# Shaping a nanobody against WDR55

The starting design was a 123-residue nanobody that set all three of its binding loops (CDRs) against WD repeat-containing protein 55 (WDR55) of Arabidopsis thaliana.

Target sequence: MEIDLGANAFGIDFHPSTNLVAAGLIDGHLHLYRYDSDSSLVRERKVRAHKESCRAVRFIDDGQRIVTASADCSILATDVETGAQVAHLENAHEDAVNTLINVTETTIASGDDKGCVKIWDTRQRSCSHEFNAHEDYISGMTFASDSMKLVVTSGDGTLSVCNLRTSKVQSQSEFSEDELLSVVIMKNGRKVICGTQNGTLLLYSWGFFKDCSDRFVDLAPNSVDALLKLDEDRLITGCDNGIISLVGILPNRIIQPIGSHDYPIEDLALSHDKKFLGSTAHDSMLKLWNLEEILEGSNVNSGNASGAAEDSDSDNDGMDLDNDPSKSSKGSKRKTKSKANTLNATNNFFADL

Starting nanobody: DVQLVESGGGLVQPGGSLRLSCAASGFTFSRYYVGWFRQAPGKEREFIGAITYSGGSTYYAVSEKGRFTISRDNSKNTLYLQMNSLRPEDTAVYYCAAQKRYFIGYTYEYDYWGQGTLVTVSS

Structure prediction before any mutation:
Amino acid sequence: MEIDLGANAFGIDFHPSTNLVAAGLIDGHLHLYRYDSDSSLVRERKVRAHKESCRAVRFIDDGQRIVTASADCSILATDVETGAQVAHLENAHEDAVNTLINVTETTIASGDDKGCVKIWDTRQRSCSHEFNAHEDYISGMTFASDSMKLVVTSGDGTLSVCNLRTSKVQSQSEFSEDELLSVVIMKNGRKVICGTQNGTLLLYSWGFFKDCSDRFVDLAPNSVDALLKLDEDRLITGCDNGIISLVGILPNRIIQPIGSHDYPIEDLALSHDKKFLGSTAHDSMLKLWNLEEILEGSNVNSGNASGAAEDSDSDNDGMDLDNDPSKSSKGSKRKTKSKANTLNATNNFFADL
Amino acid sequence: DVQLVESGGGLVQPGGSLRLSCAASGFTFSRYYVGWFRQAPGKEREFIGAITYSGGSTYYAVSEKGRFTISRDNSKNTLYLQMNSLRPEDTAVYYCAAQKRYFIGYTYEYDYWGQGTLVTVSS
């Protein structure tokens, strides 16, 4: 199902428990849409959130509020039910704010065009941490809740790991020869996957971030602007050729197409129940893809496999990747991507800071 | 210092063709999305089209499909606009522009702009 937004959208996020989806638009508007299984997609609200492009959007507080970030350097919180402004941080960053993620139930992270990352307490509405590891725009962020580490990627071609417990940049990768655009954590926290401007996926082993341990080069030579974790073995790519693909990681392969736009993909998100994939592109369109139907004929690896690599039959299979010492020295960079997963994961998996 | 320099403009008769070039320097051209805009006398600047950093995908304004072709040569740091079947309405100053992060057709999202080259279509 699809709808014309009337302008290009930069960011998309799904409500954590209801059939709402939010989009942040290039003209500074925030749109809310209600959807149902009958392919109905209806605008429920339009808010003039910012005077410049609305570059990122996230639901917070169990979906009661939406946080938006803008090229005007501000961060705004909007009440979902009323559309009213709840908080406005007019000078949240010194530069355009490009990305937001949920960190914990009460914290979010923001990244700007010049490499600054800030952590915000949503109840106190104050900045609790600031990290300045990067020399170019922040492109993506992802959070490892068990270690309280934020993984950040940048157009400077590096990733960094920011330790929220110590308030320090714990590590930073070597230059990867390309800009990093997107990032996810997979394989139960053992691997970090980055999308690059040339279409390569870089795979880093957790804790060994100096250089990547593997490269997946079979994608077309088109930038991977969006990565979305589907499960611990599969991710979804969105590229600037408009193609959306299901991709397996270790073994690395393109599993199947999911969908397309005629123009570059800007963002991807999953609905709260994982039944729909939302995509935005430079065609002013919001598209919702029914993943259950699209993946129905695929070789689903709910513990088996295609690759059923009956890998689970071998006691060594899962450990081979973790126990390879050469991979420890190869890791060298990365970054964040994961709007829908971050809040829902935070709410679903832990509650403390 | 960043520069984008357009060339190839001039006077051409209706139905004619013209090829514009945009030479880039001072930044890593191959890592930027680049596009063409034009501004006719007394009008707002309008988007013509853009091309991804690799040249793999192009996007054109609806009114210009089929007449104009955008290409790039990253080894020469140059963006091109081939214009065919020119009309008097195509008379304008033509600009190239570059942006790093987003592939868009909106003027306020571009980081760098050229000075422009005048194209006059007149008999």

Residues are numbered sequentially along each chain, not by an antibody scheme. All structures and outcomes here were computed and would need testing at the bench.

In CDR1 and CDR2, R31 lay against the target's acidic E177–E179 stretch, Y33 and T52 met target D240, and Y53 and Y59 rested nearby. In CDR3, K100 paired with target D136 and E179, Y102 covered target F10 and R55, and Y106, Y108 and E109 gathered around target I26. Each candidate below was compared with its parent sequence, the best design up to that point.

## Around target D240

The first candidate, T52S with S57R and I104S, was predicted to bind worse. Binder T52 had leaned on target D240, while S57 and I104 only grazed the target. The substitutions trimmed two branched side chains and added a long cation, but the complex could not be modelled reliably, leaving the cause open.

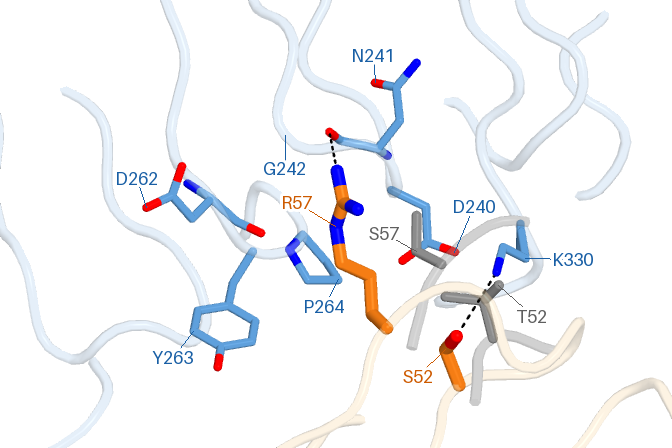
S57R and T52S near target D240, N241 and Y263, with old side chains in gray, new ones in orange and target residues in blue. These views use one predicted model apiece and draw its polar contacts as dashes; some don't hold up in repeat predictions, and the text doesn't count them.

Combining Y33R with T52S and I104S also lowered predicted affinity. Binder Y33 had hydrogen-bonded to target D240. Arginine can pair with aspartate, but no dependable placement emerged to show whether it did. The starting design remained the parent sequence.

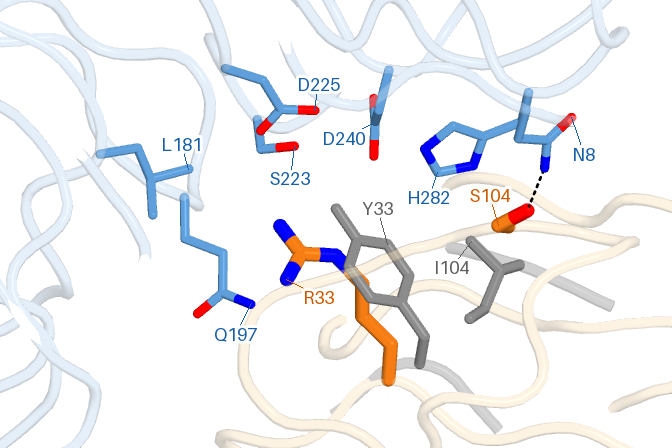
Y33R and I104S, with target S223, D240 and H282.

## The acidic patch and the CDR2 edge

S54T with K100R was predicted to improve binding greatly, and both were carried forward. Binder S54 had only brushed target P221, whereas threonine hydrogen-bonded to that backbone and rested against target N198. Binder R100 kept lysine's salt bridges to target D136 and E179 and its contact with Y137. The nanobody shifted, and its R31 left target D178. Threonine's extra methyl or arginine's broader charged group may have fitted better, but neither was tested alone.

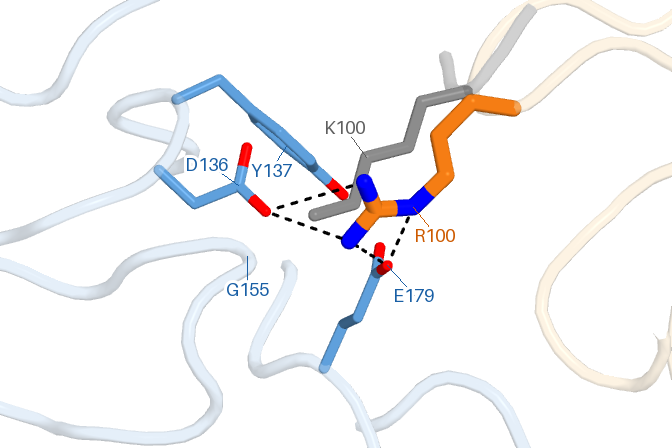
K100R beside target D136, Y137 and E179.

Y59W, I104L, Y106V and T107F together gave much lower predicted affinity. Binder W59 traded tyrosine's hydrogen bond to the target D240 backbone for one to that of D262. V106 still met target I26, while L104 and F107 made no lasting contact. New contacts formed as the nanobody moved, but its T52, T54 and Y102 lost their packing against target D240, N198 and R55, respectively. Those losses may have outweighed the gains.

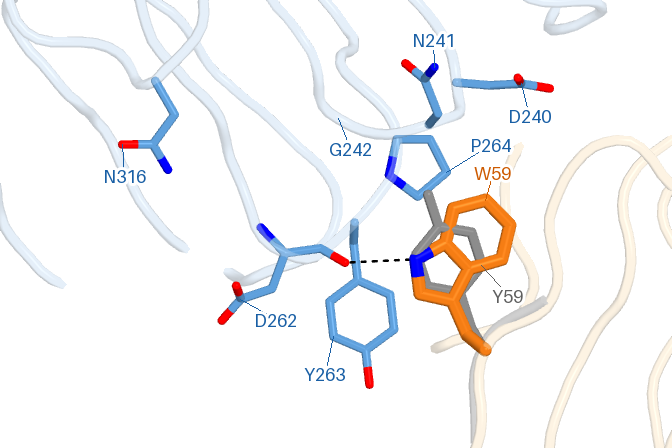
Y59W among target D240, D262, Y263 and P264.

The candidate carrying T52S, T54S and I104S was far inferior by the score. It removed the threonines that met target D240, N198 and P221, and its binding arrangement was uncertain. T52S and I104S had now repeatedly accompanied that uncertainty, though always as a pair.

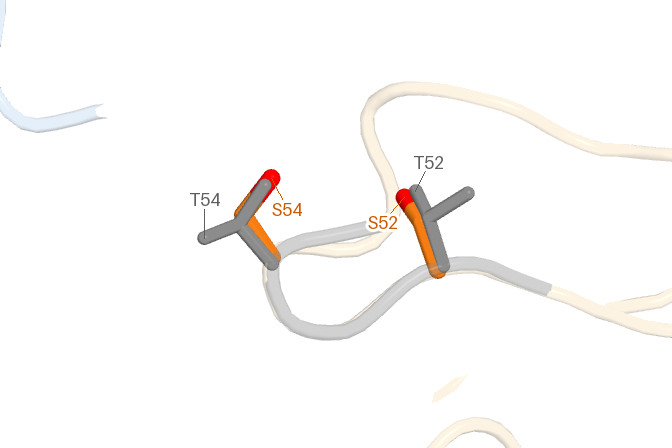
T54S and T52S, with the old binder laid onto the new pose and no target residue near enough to draw.

Y33H, Y53R and E109I were predicted to impair binding severely. Binder R53 gained a salt bridge to target E179, and I109 stayed on target I26. The shorter H33, however, lost target D240, and in the altered pose binder T52 and T54 lost their contacts too. A loosened hold around D240 was a plausible cause.

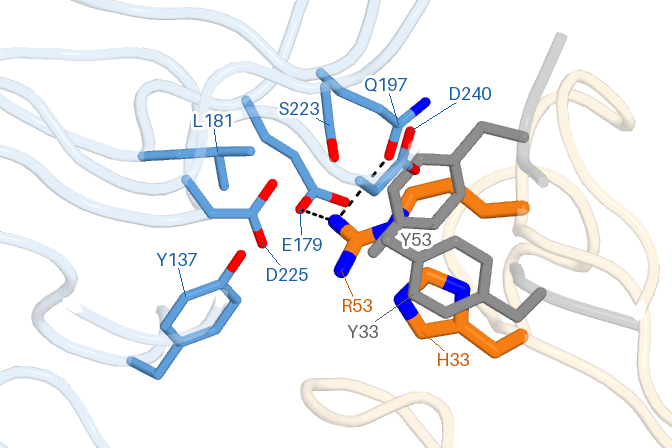
Y53R and Y33H, with target E179, Q197 and D240.

With G35S, T52S, Y53R and T107P, predicted affinity was higher, and all four entered the parent sequence. Binder R53 stayed against target Q197 and hydrogen-bonded to S223, where tyrosine had only packed. S52 merely skimmed target D240, and S35 and P107 had no stable target partner. After a shift, binder Y33 reached target P264, Y102 hydrogen-bonded to target D113, and F103 met target A9. No single substitution could be credited, but T52S and Y53R were evidently tolerable in this combination.

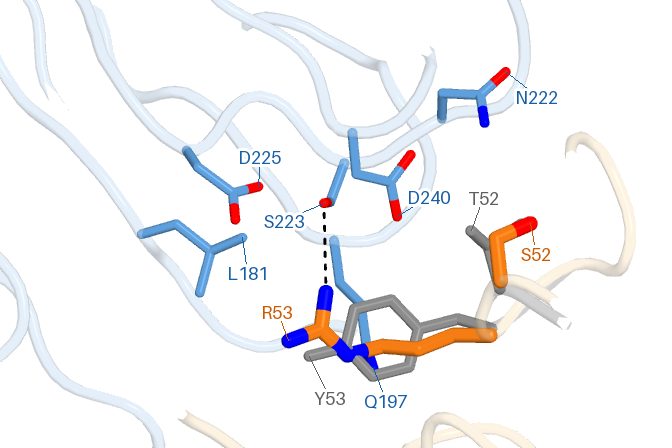
Y53R and T52S near target Q197, N222, S223 and D240.

## Target I26 and the surface near P264

R31K, Y106W and Y108S were predicted to be very harmful. Binder R31 had contacted target E179 and Q197, and both tyrosines had lain on target I26. Enlarging one ring and deleting the other might have disturbed that nonpolar cover, though the model was too uncertain to show it.

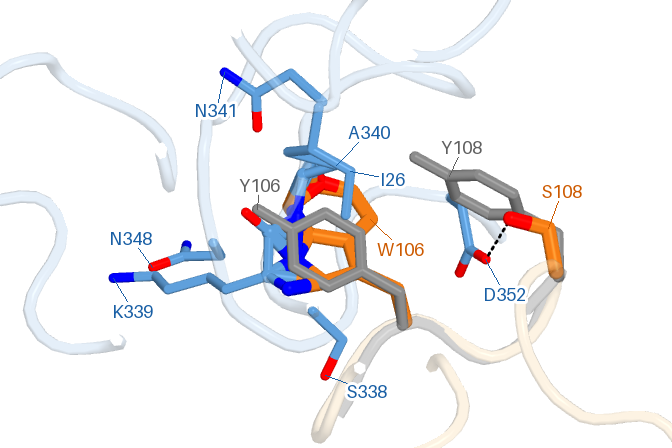
Y106W and Y108S near target I26, N341 and N348, with the old binder laid onto the new pose.

S52T, S57N and E109Y left predicted affinity about the same and were not kept. Binder T52 regained target D240, and N57 preserved serine's contacts while adding a hydrogen bond to the target T342 backbone. Y109 kept target I26 and reached S329–G331. Meanwhile, binder Y102 lost its packing on target F10 and its hydrogen bond to R55. Many of the gains involved the target's polar, probably flexible tail and may have been worth little.

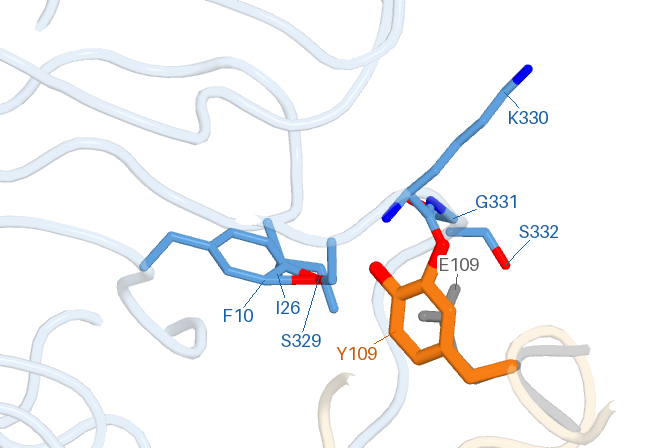
E109Y with target I26 and S329–G331, the old binder overlaid on the new pose.

The pair Y33W and Y108S was predicted to bind worse. Binder W33 still lay against target D240 and P264 but lacked tyrosine's hydrogen bond, and the small S108 no longer reached target I26. Binder R53 also lost its hydrogen bond to target S223. Either substitution could have contributed.

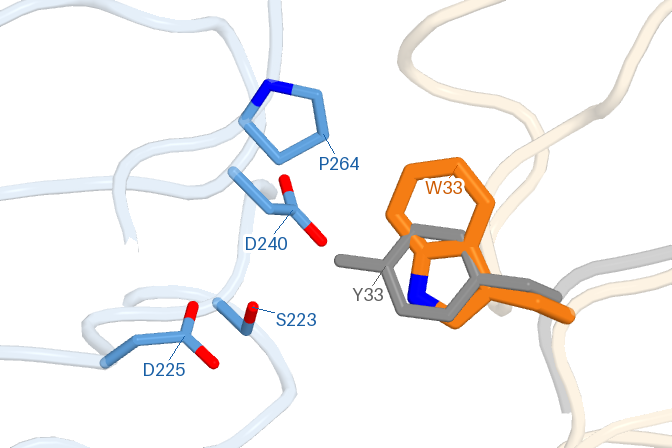
Y33W beside target S223, D240 and P264.

G105S alone probably lowered predicted affinity. The binder's glycine had made no consistent contact, and serine only grazed target Y263 and H282. The neighbouring binder I104 lost its backbone hydrogen bond to H282, suggesting that glycine's flexibility helped the loop lie in place.

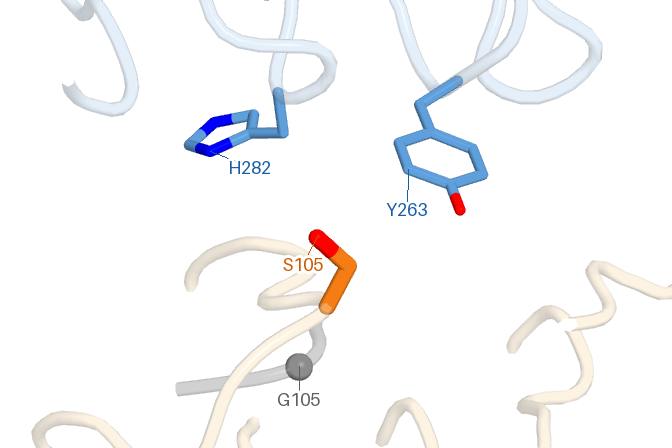
G105S near target Y263 and H282.

Y33W with K65E and E109Y was slightly superior by the score and became the parent sequence. Binder W33 again kept its packing without the hydrogen bond, Y109 replaced glutamate against target I26, and framework E65 made no steady contact. An aromatic ring may suit isoleucine better than a charge does, but the contacts did not clearly explain the gain. The result did cast suspicion on Y108S in the earlier pairing with Y33W.

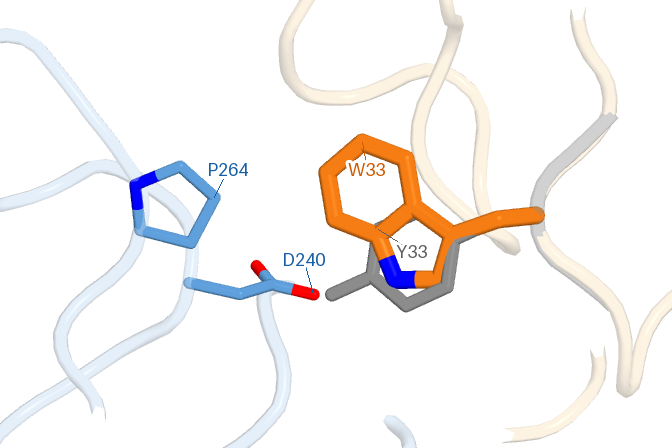
Y33W against target D240 and P264, with the old binder laid onto the new pose.

## CDR3 at target D113

The single substitution Y102S was predicted to impair binding sharply. The binder's tyrosine had pressed against target F10 and R55 and hydrogen-bonded to R55 and D113. Serine scarcely reached target F10 and H282, and new framework contacts with target L353 did not compensate. The site apparently needed a large ring with a polar tip, since a short hydroxyl side chain was insufficient.

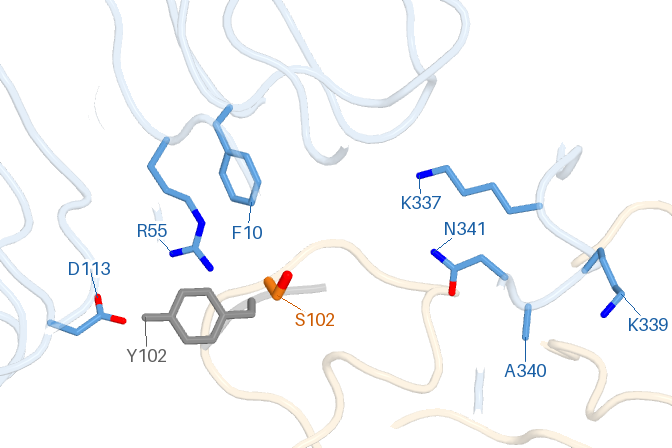
Y102S with target F10, R55 and D113.

For R101L with Y106W, predicted affinity was much lower. Binder L101 still touched target Y137 but could not keep arginine's salt bridge to D113. W106 retained target I26 and added N8, while CDR2 picked up tail contacts. The lost charge pair was a likely cause, although Y106W had also appeared in an earlier poor candidate.

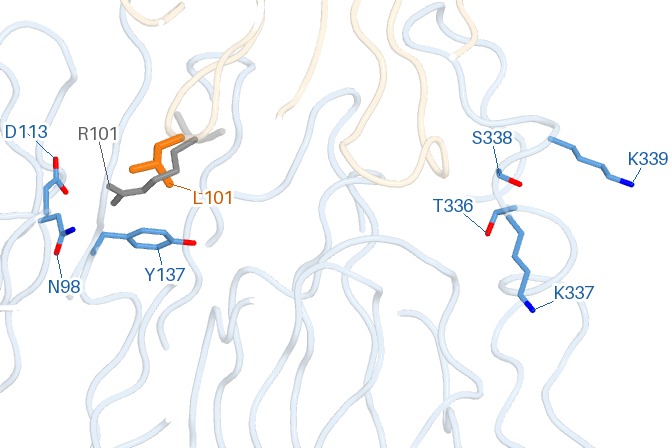
R101L near target N98, D113 and Y137.

## The whole interface

The best design was the candidate that added Y33W, K65E and E109Y to the retained S54T, K100R, G35S, T52S, Y53R and T107P. It was predicted to bind far better than the start, with a confidently modelled interface.

Final nanobody: DVQLVESGGGLVQPGGSLRLSCAASGFTFSRYWVSWFRQAPGKEREFIGAISRTGGSTYYAVSEEGRFTISRDNSKNTLYLQMNSLRPEDTAVYYCAAQRRYFIGYPYYYDYWGQGTLVTVSS

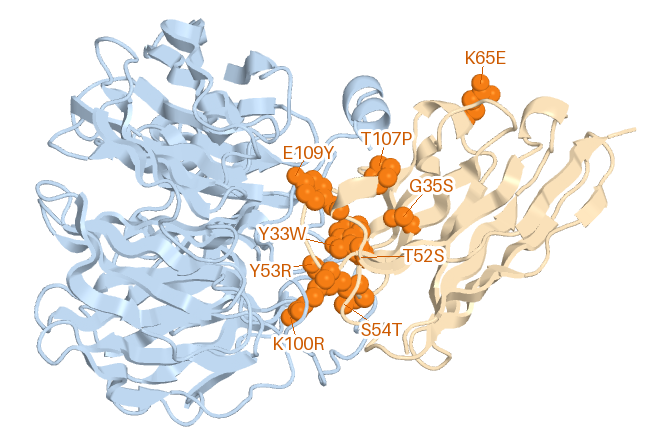
The final complex, with the target in pale blue, the binder in pale orange and side chains changed from the start as orange spheres.

The predictions favored positive binder side chains facing target acids: R31 at E179, R53 at D240, R100 at D136 and E179, and R101 at D113. They favored binder aromatics too, most clearly Y102 at target F10, R55 and D113. Tyrosine or tryptophan suited binder position 33, which joined Y59 near target D240 and P264, while binder F103, Y106 and Y109 covered target I26. Small polar T54 and S57 held the CDR2 edge, and nonpolar I104, followed by glycine, lay against target H282.

The predictions argued against shrinking binder Y102 and, less certainly, against serine at binder positions 104, 105 or 108 or loss of charge at 101. Extra contacts with the target's tail were no substitute for the central ones.